The target is a DUF6616 family protein from an unclassified Methylobacterium, possibly a single domain of it.

Target sequence: MSHYLIELYTAKPAWLALSQDEREHFLSAIDSAMPLLSKAGVEPMTFGRVDPSQRHPASHSFYAVWRCRDEAALEALVSGIAQSGWHDHFDTINACGEGVGLIDHLSQLGDLA

Starting minibinder sequence: MEDELTREVLEFVDRNGGDSAKLRAELERLSRAVREDDPFFGFILAILRSLLEAAEAEERARQ

Here is the predicted structure of the unmutated complex.
Amino acid sequence: MSHYLIELYTAKPAWLALSQDEREHFLSAIDSAMPLLSKAGVEPMTFGRVDPSQRHPASHSFYAVWRCRDEAALEALVSGIAQSGWHDHFDTINACGEGVGLIDHLSQLGDLA
Amino acid sequence: MEDELTREVLEFVDRNGGDSAKLRAELERLSRAVREDDPFFGFILAILRSLLEAAEAEERARQ
């Protein structure tokens, strides 16, 4: 069963203090690792800017959605992001876990104690 | 963009990704050779550990 990582994040002062060259270096390293992530079963699904004009918006600036083949791929992704220095530059919260279809999810919600 | 470490690891995985003994040896080699001043070091090693675990699991299933 696929696993998912949803990230919400906002740049920290440390990121804003980097030169454009330093930012490009960090971001290009992420881009260059994508083929290896794919071999490990990690798929980048989508990324975007949070639209603050919608109802119940997150306070964060950006979101990312990743699909992982299994739990090991999810662990590799989460651990790799933590080791990359990402959290020194972006204040991030994660939601992650095993995905289910809508019908099964509605049962999860209905069965809450 | 090209990262020399990433390219080498990708080529190795293309050739050896199903062989847990080779993956373990490469992970150990890189852990000794790559220095903390590489901002991507931990990322690459975490991915290799995941591939190693998958190869080990598959080999146990074949036993």

All structures and binding outcomes here come from computation, and none has been measured.

## Mutant 1: L23I/F43M

The swaps fall at Leu23 in the binder's second helix and Phe43 in its third. Neither has assignable contacts, because the starting design cannot be placed reliably on the target. If L23I/F43M is introduced, the predicted verdict for binding is improvement, and the mutant becomes the working design.

Met43 lies against the target's Ala29, Ile30, Ala33 and Ser84, while Ile23 makes no lasting contact. A flexible methionine may fit this largely nonpolar patch better than a rigid ring, though an indirect effect of Ile23 cannot be excluded.

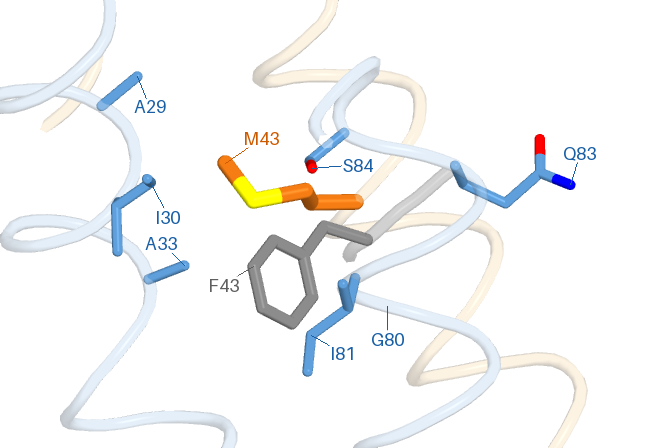
F43M beside target Ala29, Ile30, Ala33 and Ser84, with the old side chain gray, the new one orange and target residues blue. These views use one predicted model apiece and draw its polar contacts as dashes; a bond that most other predictions lack is treated as absent in the text.

## Mutant 2: M43R/A54P

Binder Met43 occupies that patch, and Ala54, farther along the third helix, grazes target Ala72. For M43R/A54P, the model expects binding to fall sharply, so the working design stays.

The mutant has no dependable placement. Arginine would bring a charge into nonpolar surroundings and proline tends to disrupt a helix, so either could be responsible.

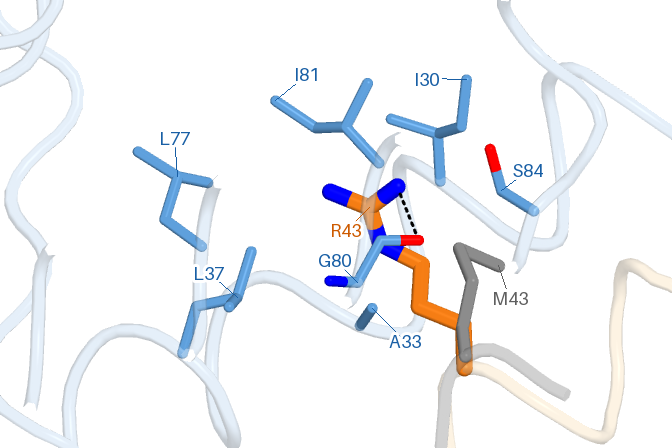
M43R with target Ile30, Ala33, Leu37, Leu77 and Ile81.

## Mutant 3: D14F/P39A/F40M

Asp14, in the binder's first helix, forms a salt bridge with target Lys39. Early in the third helix, Pro39 rests on target Phe26 and Ser84, and Phe40 on Ala29 and Ser32. Consider replacing all three: relative to the working design, predicted affinity is greatly lowered, and the swaps are dropped.

No convincing complex emerges. A charge pair and two packing rings disappear together, and their contributions cannot be separated.

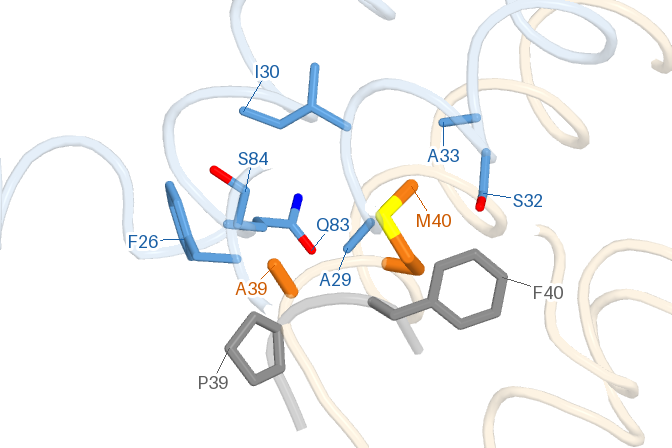
P39A/F40M with target Phe26, Ala29, Ser32 and Ser84.

## Mutant 4: D37N/G42H

Binder Asp37 sits in a loop with no regular target partner, and Gly42, in the third helix, just brushes target Gln83. With D37N/G42H, computed affinity is roughly maintained, and the working design is unchanged.

Asn37 remains uninvolved and His42 only skims Gln83, suggesting that both positions are peripheral. Binder Met43 trades target Ala29 and Ile30 for Gly80, and Pro39 leaves Phe26, with little net effect.

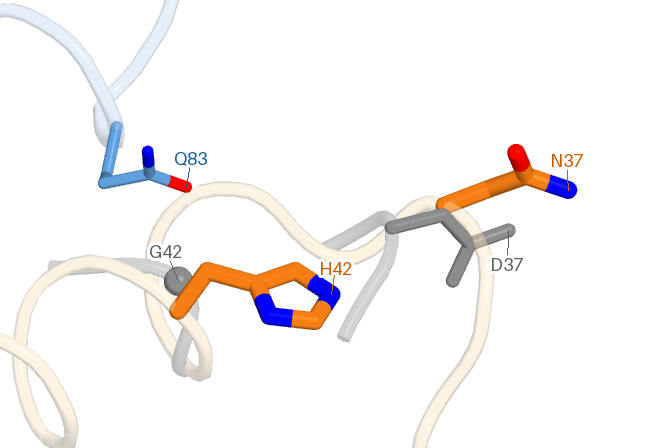
D37N/G42H, with target Gln83 drawn.

## Mutant 5: E2L/D3N

At the binder's N-terminus, Glu2 lightly touches target His25, Ala29 and Ser32, and Asp3 lightly touches Ser32. E2L/D3N yields a binder predicted to grip the target less firmly than the working design, and it is set aside.

Its position on the target becomes uncertain, which such faint contacts do not readily explain. Acidic residues often stabilize the start of a helix, so their loss may act indirectly.

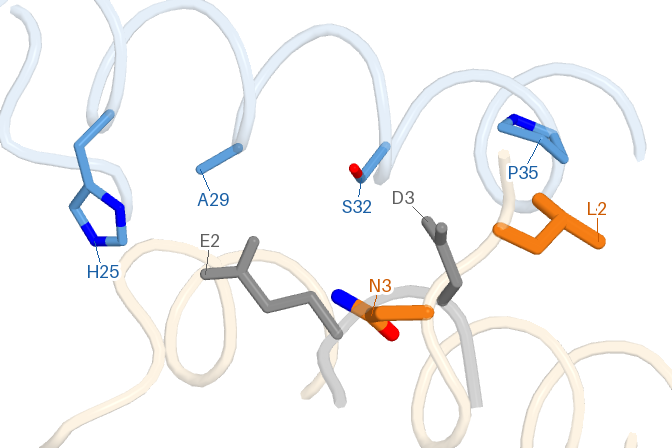
E2L/D3N laid onto the earlier design's pose, with target His25, Ala29, Ser32 and Pro35.

## Mutant 6: D3N/A46D/I47Y

Binder Asp3 grazes target Ser32. In the third helix, Ala46 lies against target Ser79 and Gln83, and Ile47 against Leu36 and Leu37. If D3N/A46D/I47Y is introduced, the computed verdict is severe impairment, and none of the swaps is kept.

The model finds no reliable docking arrangement. A carboxylate at a close approach and a bulky phenol against the leucines are both plausible obstacles, but neither is tested alone.

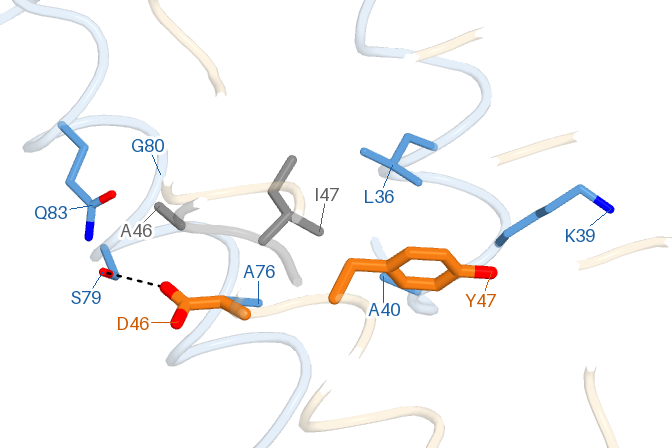
A46D/I47Y with target Leu36, Ala40, Ser79, Gly80 and Gln83.

## Mutant 7: T6S/L10V/I47V

In the binder's first helix, Thr6 hydrogen-bonds to the backbone of target Ser32 and touches Pro35, while Leu10 covers Pro35, Leu36 and Lys39. Binder Ile47 meets Leu36 and Leu37. For T6S/L10V/I47V, the model expects binding to rise substantially, making this the working design.

Ser6 keeps the hydrogen bond, Val10 keeps Pro35 and Leu36, and Val47 keeps both leucines. New packing joins binder Val13 to target Lys39, Met43 to Gly80, and Ile44 to Ala33. Each swap removes a carbon, so the helices may seat more closely, although no single swap can be credited.

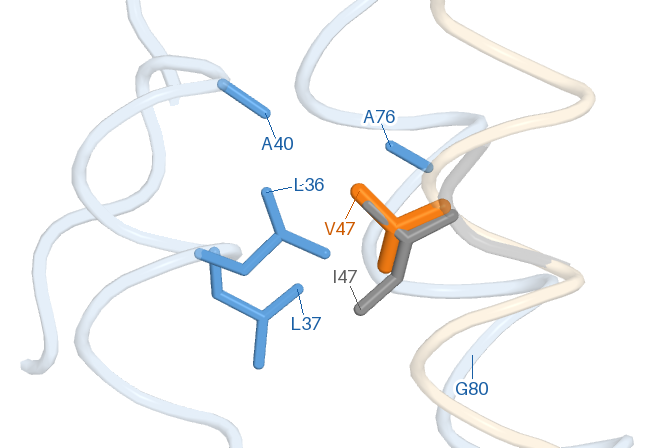
I47V with target Leu36, Leu37, Ala40, Ala76 and Gly80.

## Mutant 8: P39H/M43W/I44V

Binder Pro39 touches target Phe26, Met43 spans Ala29, Ile30, Ala33, Gly80 and Ser84, and Ile44 meets Ala33 and Leu36. Consider P39H/M43W/I44V: modelled affinity is lowered by a wide margin, and the working design stands.

His39 bonds to the backbone of target Ser84, and Trp43 reaches Leu37, Leu77 and Ile81. However, Val44 loses Ala33, binder Ala46 leaves target Gln83, and Leu51 leaves Ala40. The large indole may shift the third helix out of its preferred seat, though the other swaps could share the blame.

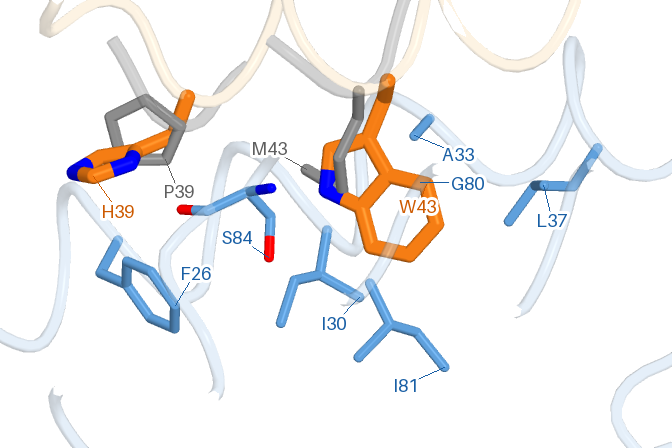
P39H/M43W with target Phe26, Ile30, Leu37, Ile81 and Ser84.

## Mutant 9: E2R/D14L/A54S

Binder Glu2 skims target His25, Ser28, Ala29 and Ser32. Asp14 both packs and pairs its charge with target Lys39, and Ala54 brushes Ala72. With E2R/D14L/A54S, predicted affinity is much worsened, and the mutant is discarded.

Arg2 hydrogen-bonds to target His25 and Ser28, and Ser54 still only brushes Ala72. Leu14 touches Lys39 but cannot form the salt bridge. That loss, shared with mutant 3, is a likely but unisolated cause.

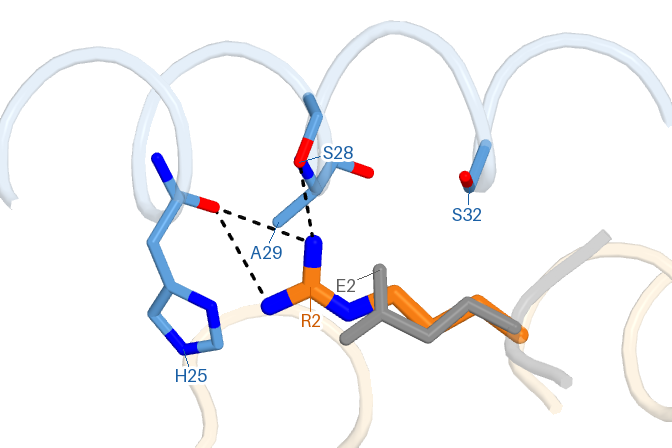
E2R with target His25, Ser28, Ala29 and Ser32.

## Mutant 10: V10L/I44M

Binder Val10 sits on target Pro35 and Leu36, and Ile44 on Ala33 and Leu36. V10L/I44M yields a binder expected to hold the target less firmly, so both swaps are left behind.

Leu10 regains target Lys39 while binder Val13 loses it, and Met44 misses Ala33. This undoes packing gained in mutant 7, suggesting that compact, branched side chains suit these positions.

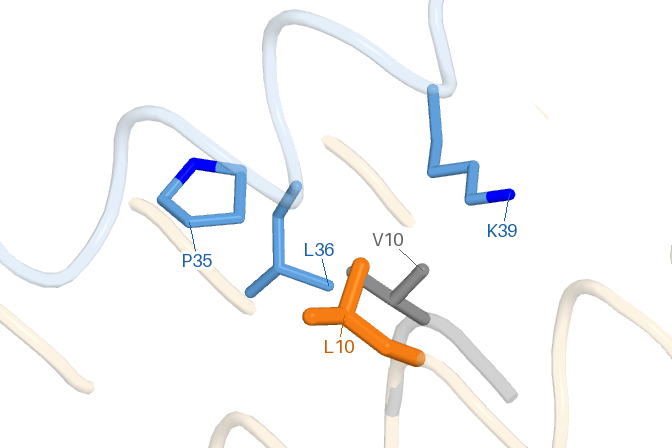
V10L with target Pro35, Leu36 and Lys39.

## Mutant 11: A46G/V47L

Binder Ala46 rests on target Ser79 and Gln83, and Val47 on Leu36 and Leu37. If A46G/V47L is introduced, the predicted result is a large impairment, and the working design is retained.

Gly46 has only faint contact with its partners, while Leu47 extends to target Gly80. Binder Met43 loses target Ala29, and Ile44 loses Ala33. Leucine branches farther from the backbone than valine and may displace the helix, but glycine's part is unresolved here.

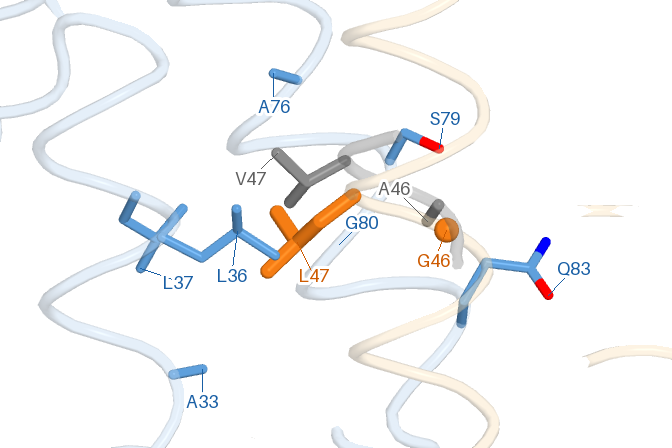
A46G/V47L with target Leu36, Leu37, Ser79, Gly80 and Gln83.

## Mutant 12: V47I

Binder Val47 lies against target Leu36 and Leu37. For V47I alone, the model expects binding to rise, and the mutant becomes the working design.

Ile47 has the same partners. It probably fills the space more completely while keeping the beta-branched shape that leucine and tyrosine lack. Because this restores the original residue, the gain in mutant 7 likely came from its swaps in the first helix.

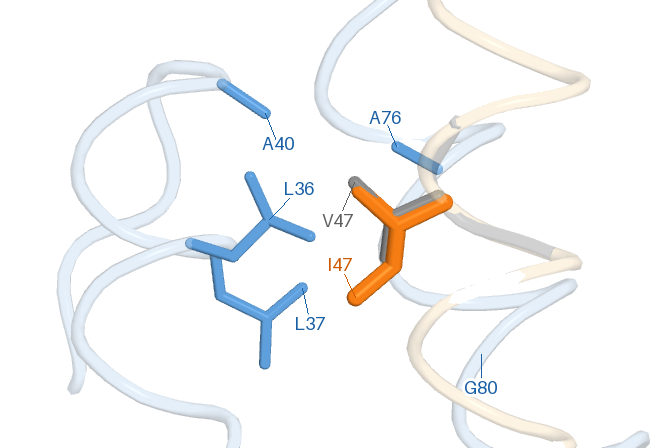
V47I with target Leu36, Leu37, Ala40, Ala76 and Gly80.

## Mutant 13: S6G/V9I/F40H

Binder Ser6 bonds to the backbone of target Ser32, Val9 touches Leu36, and Phe40 covers Ala29, Ser32 and Ala33. Consider S6G/V9I/F40H: computed affinity is far lower than that of the working design, which stays in place.

Gly6 loses steady contact, and Ile9 keeps Leu36. His40 shifts toward target His25 and Ser28, bonding to Ser28 and the Ala29 backbone. These new bonds apparently cannot offset losing the Ser6 hydroxyl and the Phe40 packing.

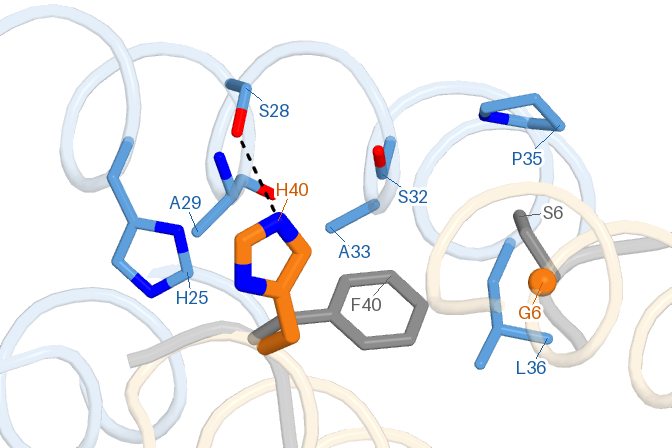
S6G/F40H with target His25, Ser28, Ala29, Ser32 and Ala33.

## Mutant 14: D38N

Asp38, in the loop before the binder's third helix, hydrogen-bonds to target His25. With D38N, predicted affinity is sharply worsened, and aspartate is kept.

Asn38 holds no lasting target contact. The residues are nearly the same size, so the charge probably matters: a carboxylate is the stronger acceptor for histidine, and it may also stabilize the start of the following helix.

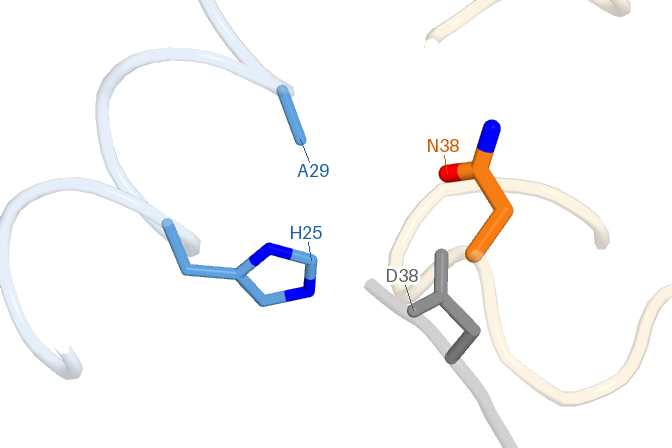
D38N with target His25 and Ala29.

## Mutant 15: A46R

Binder Ala46 sits against target Ser79 and Gln83. A46R yields a binder modelled as gripping the target far less firmly, and it is not carried forward.

Arg46 forms a salt bridge with target Glu75 and a hydrogen bond to Ser79. Yet binder Val13 loses target Lys39, Pro39 moves from Phe26 to Ser84, and Met43 loses Ala29. A long side chain here seems to disturb the wider fit by more than its polar bonds repay.

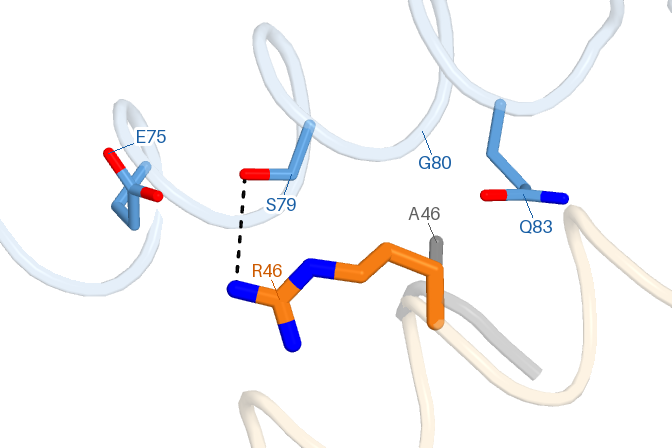
A46R with target Glu75, Ser79, Gly80 and Gln83.

## Mutant 16: A46G/A54T

Binder Ala46 again starts on target Ser79 and Gln83, while Ala54 hardly reaches Ala72. If A46G/A54T is introduced, the predicted verdict is improvement, and this becomes the working design.

The Gly46 backbone hydrogen-bonds to target Ser79, and Thr54 packs against Ala72. Binder Pro39 gains target His25 and Ala29, Met43 gives up Ala29 and Ile30, and Glu2 replaces Asp3 in bonding to Ser32. Glycine may allow a closer approach while threonine fills a gap. Since A46G also appears in mutant 11, any benefit from it seems to depend on its neighbors.

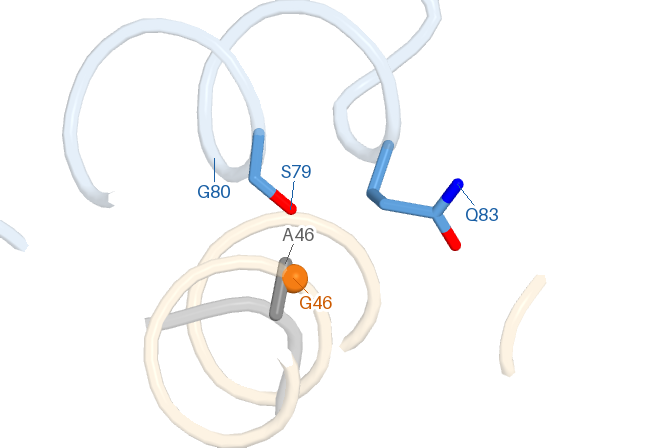
A46G with target Ser79, Gly80 and Gln83.

## Mutant 17: D3N/L51V

Binder Asp3 grazes target Ser32, and Leu51, in the third helix, lightly touches Ala40 and Ala76. For D3N/L51V, the model expects binding to fall steeply, and the working design stays.

Asn3 bonds to Ser32, but Val51 loses touch with the target. Binder Thr54 leaves target Ala72, Ser50 loses its bond to the Glu75 backbone, and Val13 leaves Lys39. Leu51 may support this end of the interface, although every mutant containing D3N has also fared worse.

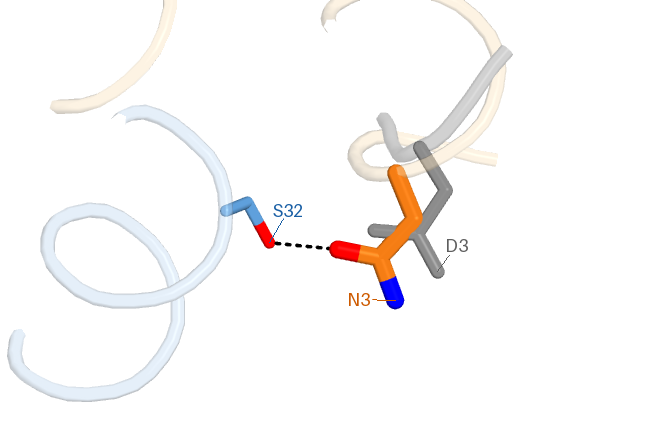
D3N with target Ser32.

## What the target favors

The best design is mutant 16, which differs from the start by T6S/L10V/L23I/F43M/A46G/A54T. It has a confidently modelled interface and far better predicted binding than the starting design.

Final sequence: MEDELSREVVEFVDRNGGDSAKIRAELERLSRAVREDDPFFGMILGILRSLLETAEAEERARQ

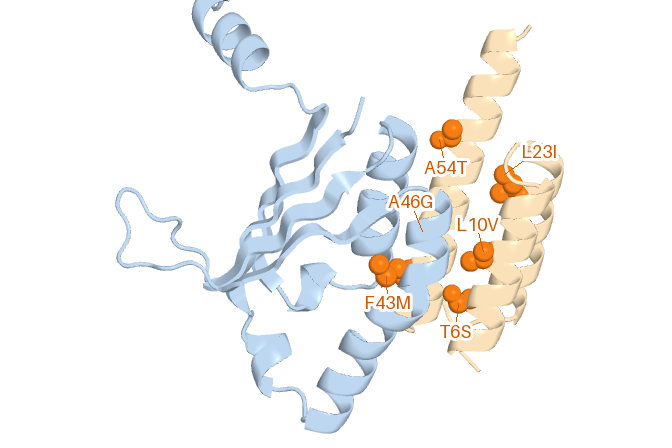
The final complex, with the target pale blue, the binder pale orange and side chains that differ from the start as orange spheres.

The predictions favor a nonpolar center of moderately sized side chains. Binder Val9, Val10, Val13, Ile44 and Ile47 surround target Leu36, with isoleucine preferred over valine at 47. Flexible Met43 lies against target Ala33, Gly80 and Ser84, while the rings of Pro39 and Phe40 cover the surface around Ala29. Position 46 appears to need a very small residue facing target Ser79, and glycine there does well together with Thr54, which reaches Ala72.

Around this center, the predictions favor a carboxylate at binder position 38 for target His25 and, less certainly, one at 14 for Lys39 and a small hydroxyl at 6 for the Ser32 backbone. Binder Glu2, Arg49 and Ser50 add hydrogen bonds to target Ser32, Gln83 and the Glu75 and Ala76 backbone, respectively.

The clearest swaps to avoid are asparagine at 38 and arginine at 46. Combined swaps also argue against bulk or charge at 43, leucine or tyrosine at 47, shortening Leu51 and removing the N-terminal acids. New polar bonds often accompany weaker predicted binding here, so they appear worth adding only when the existing fit is preserved.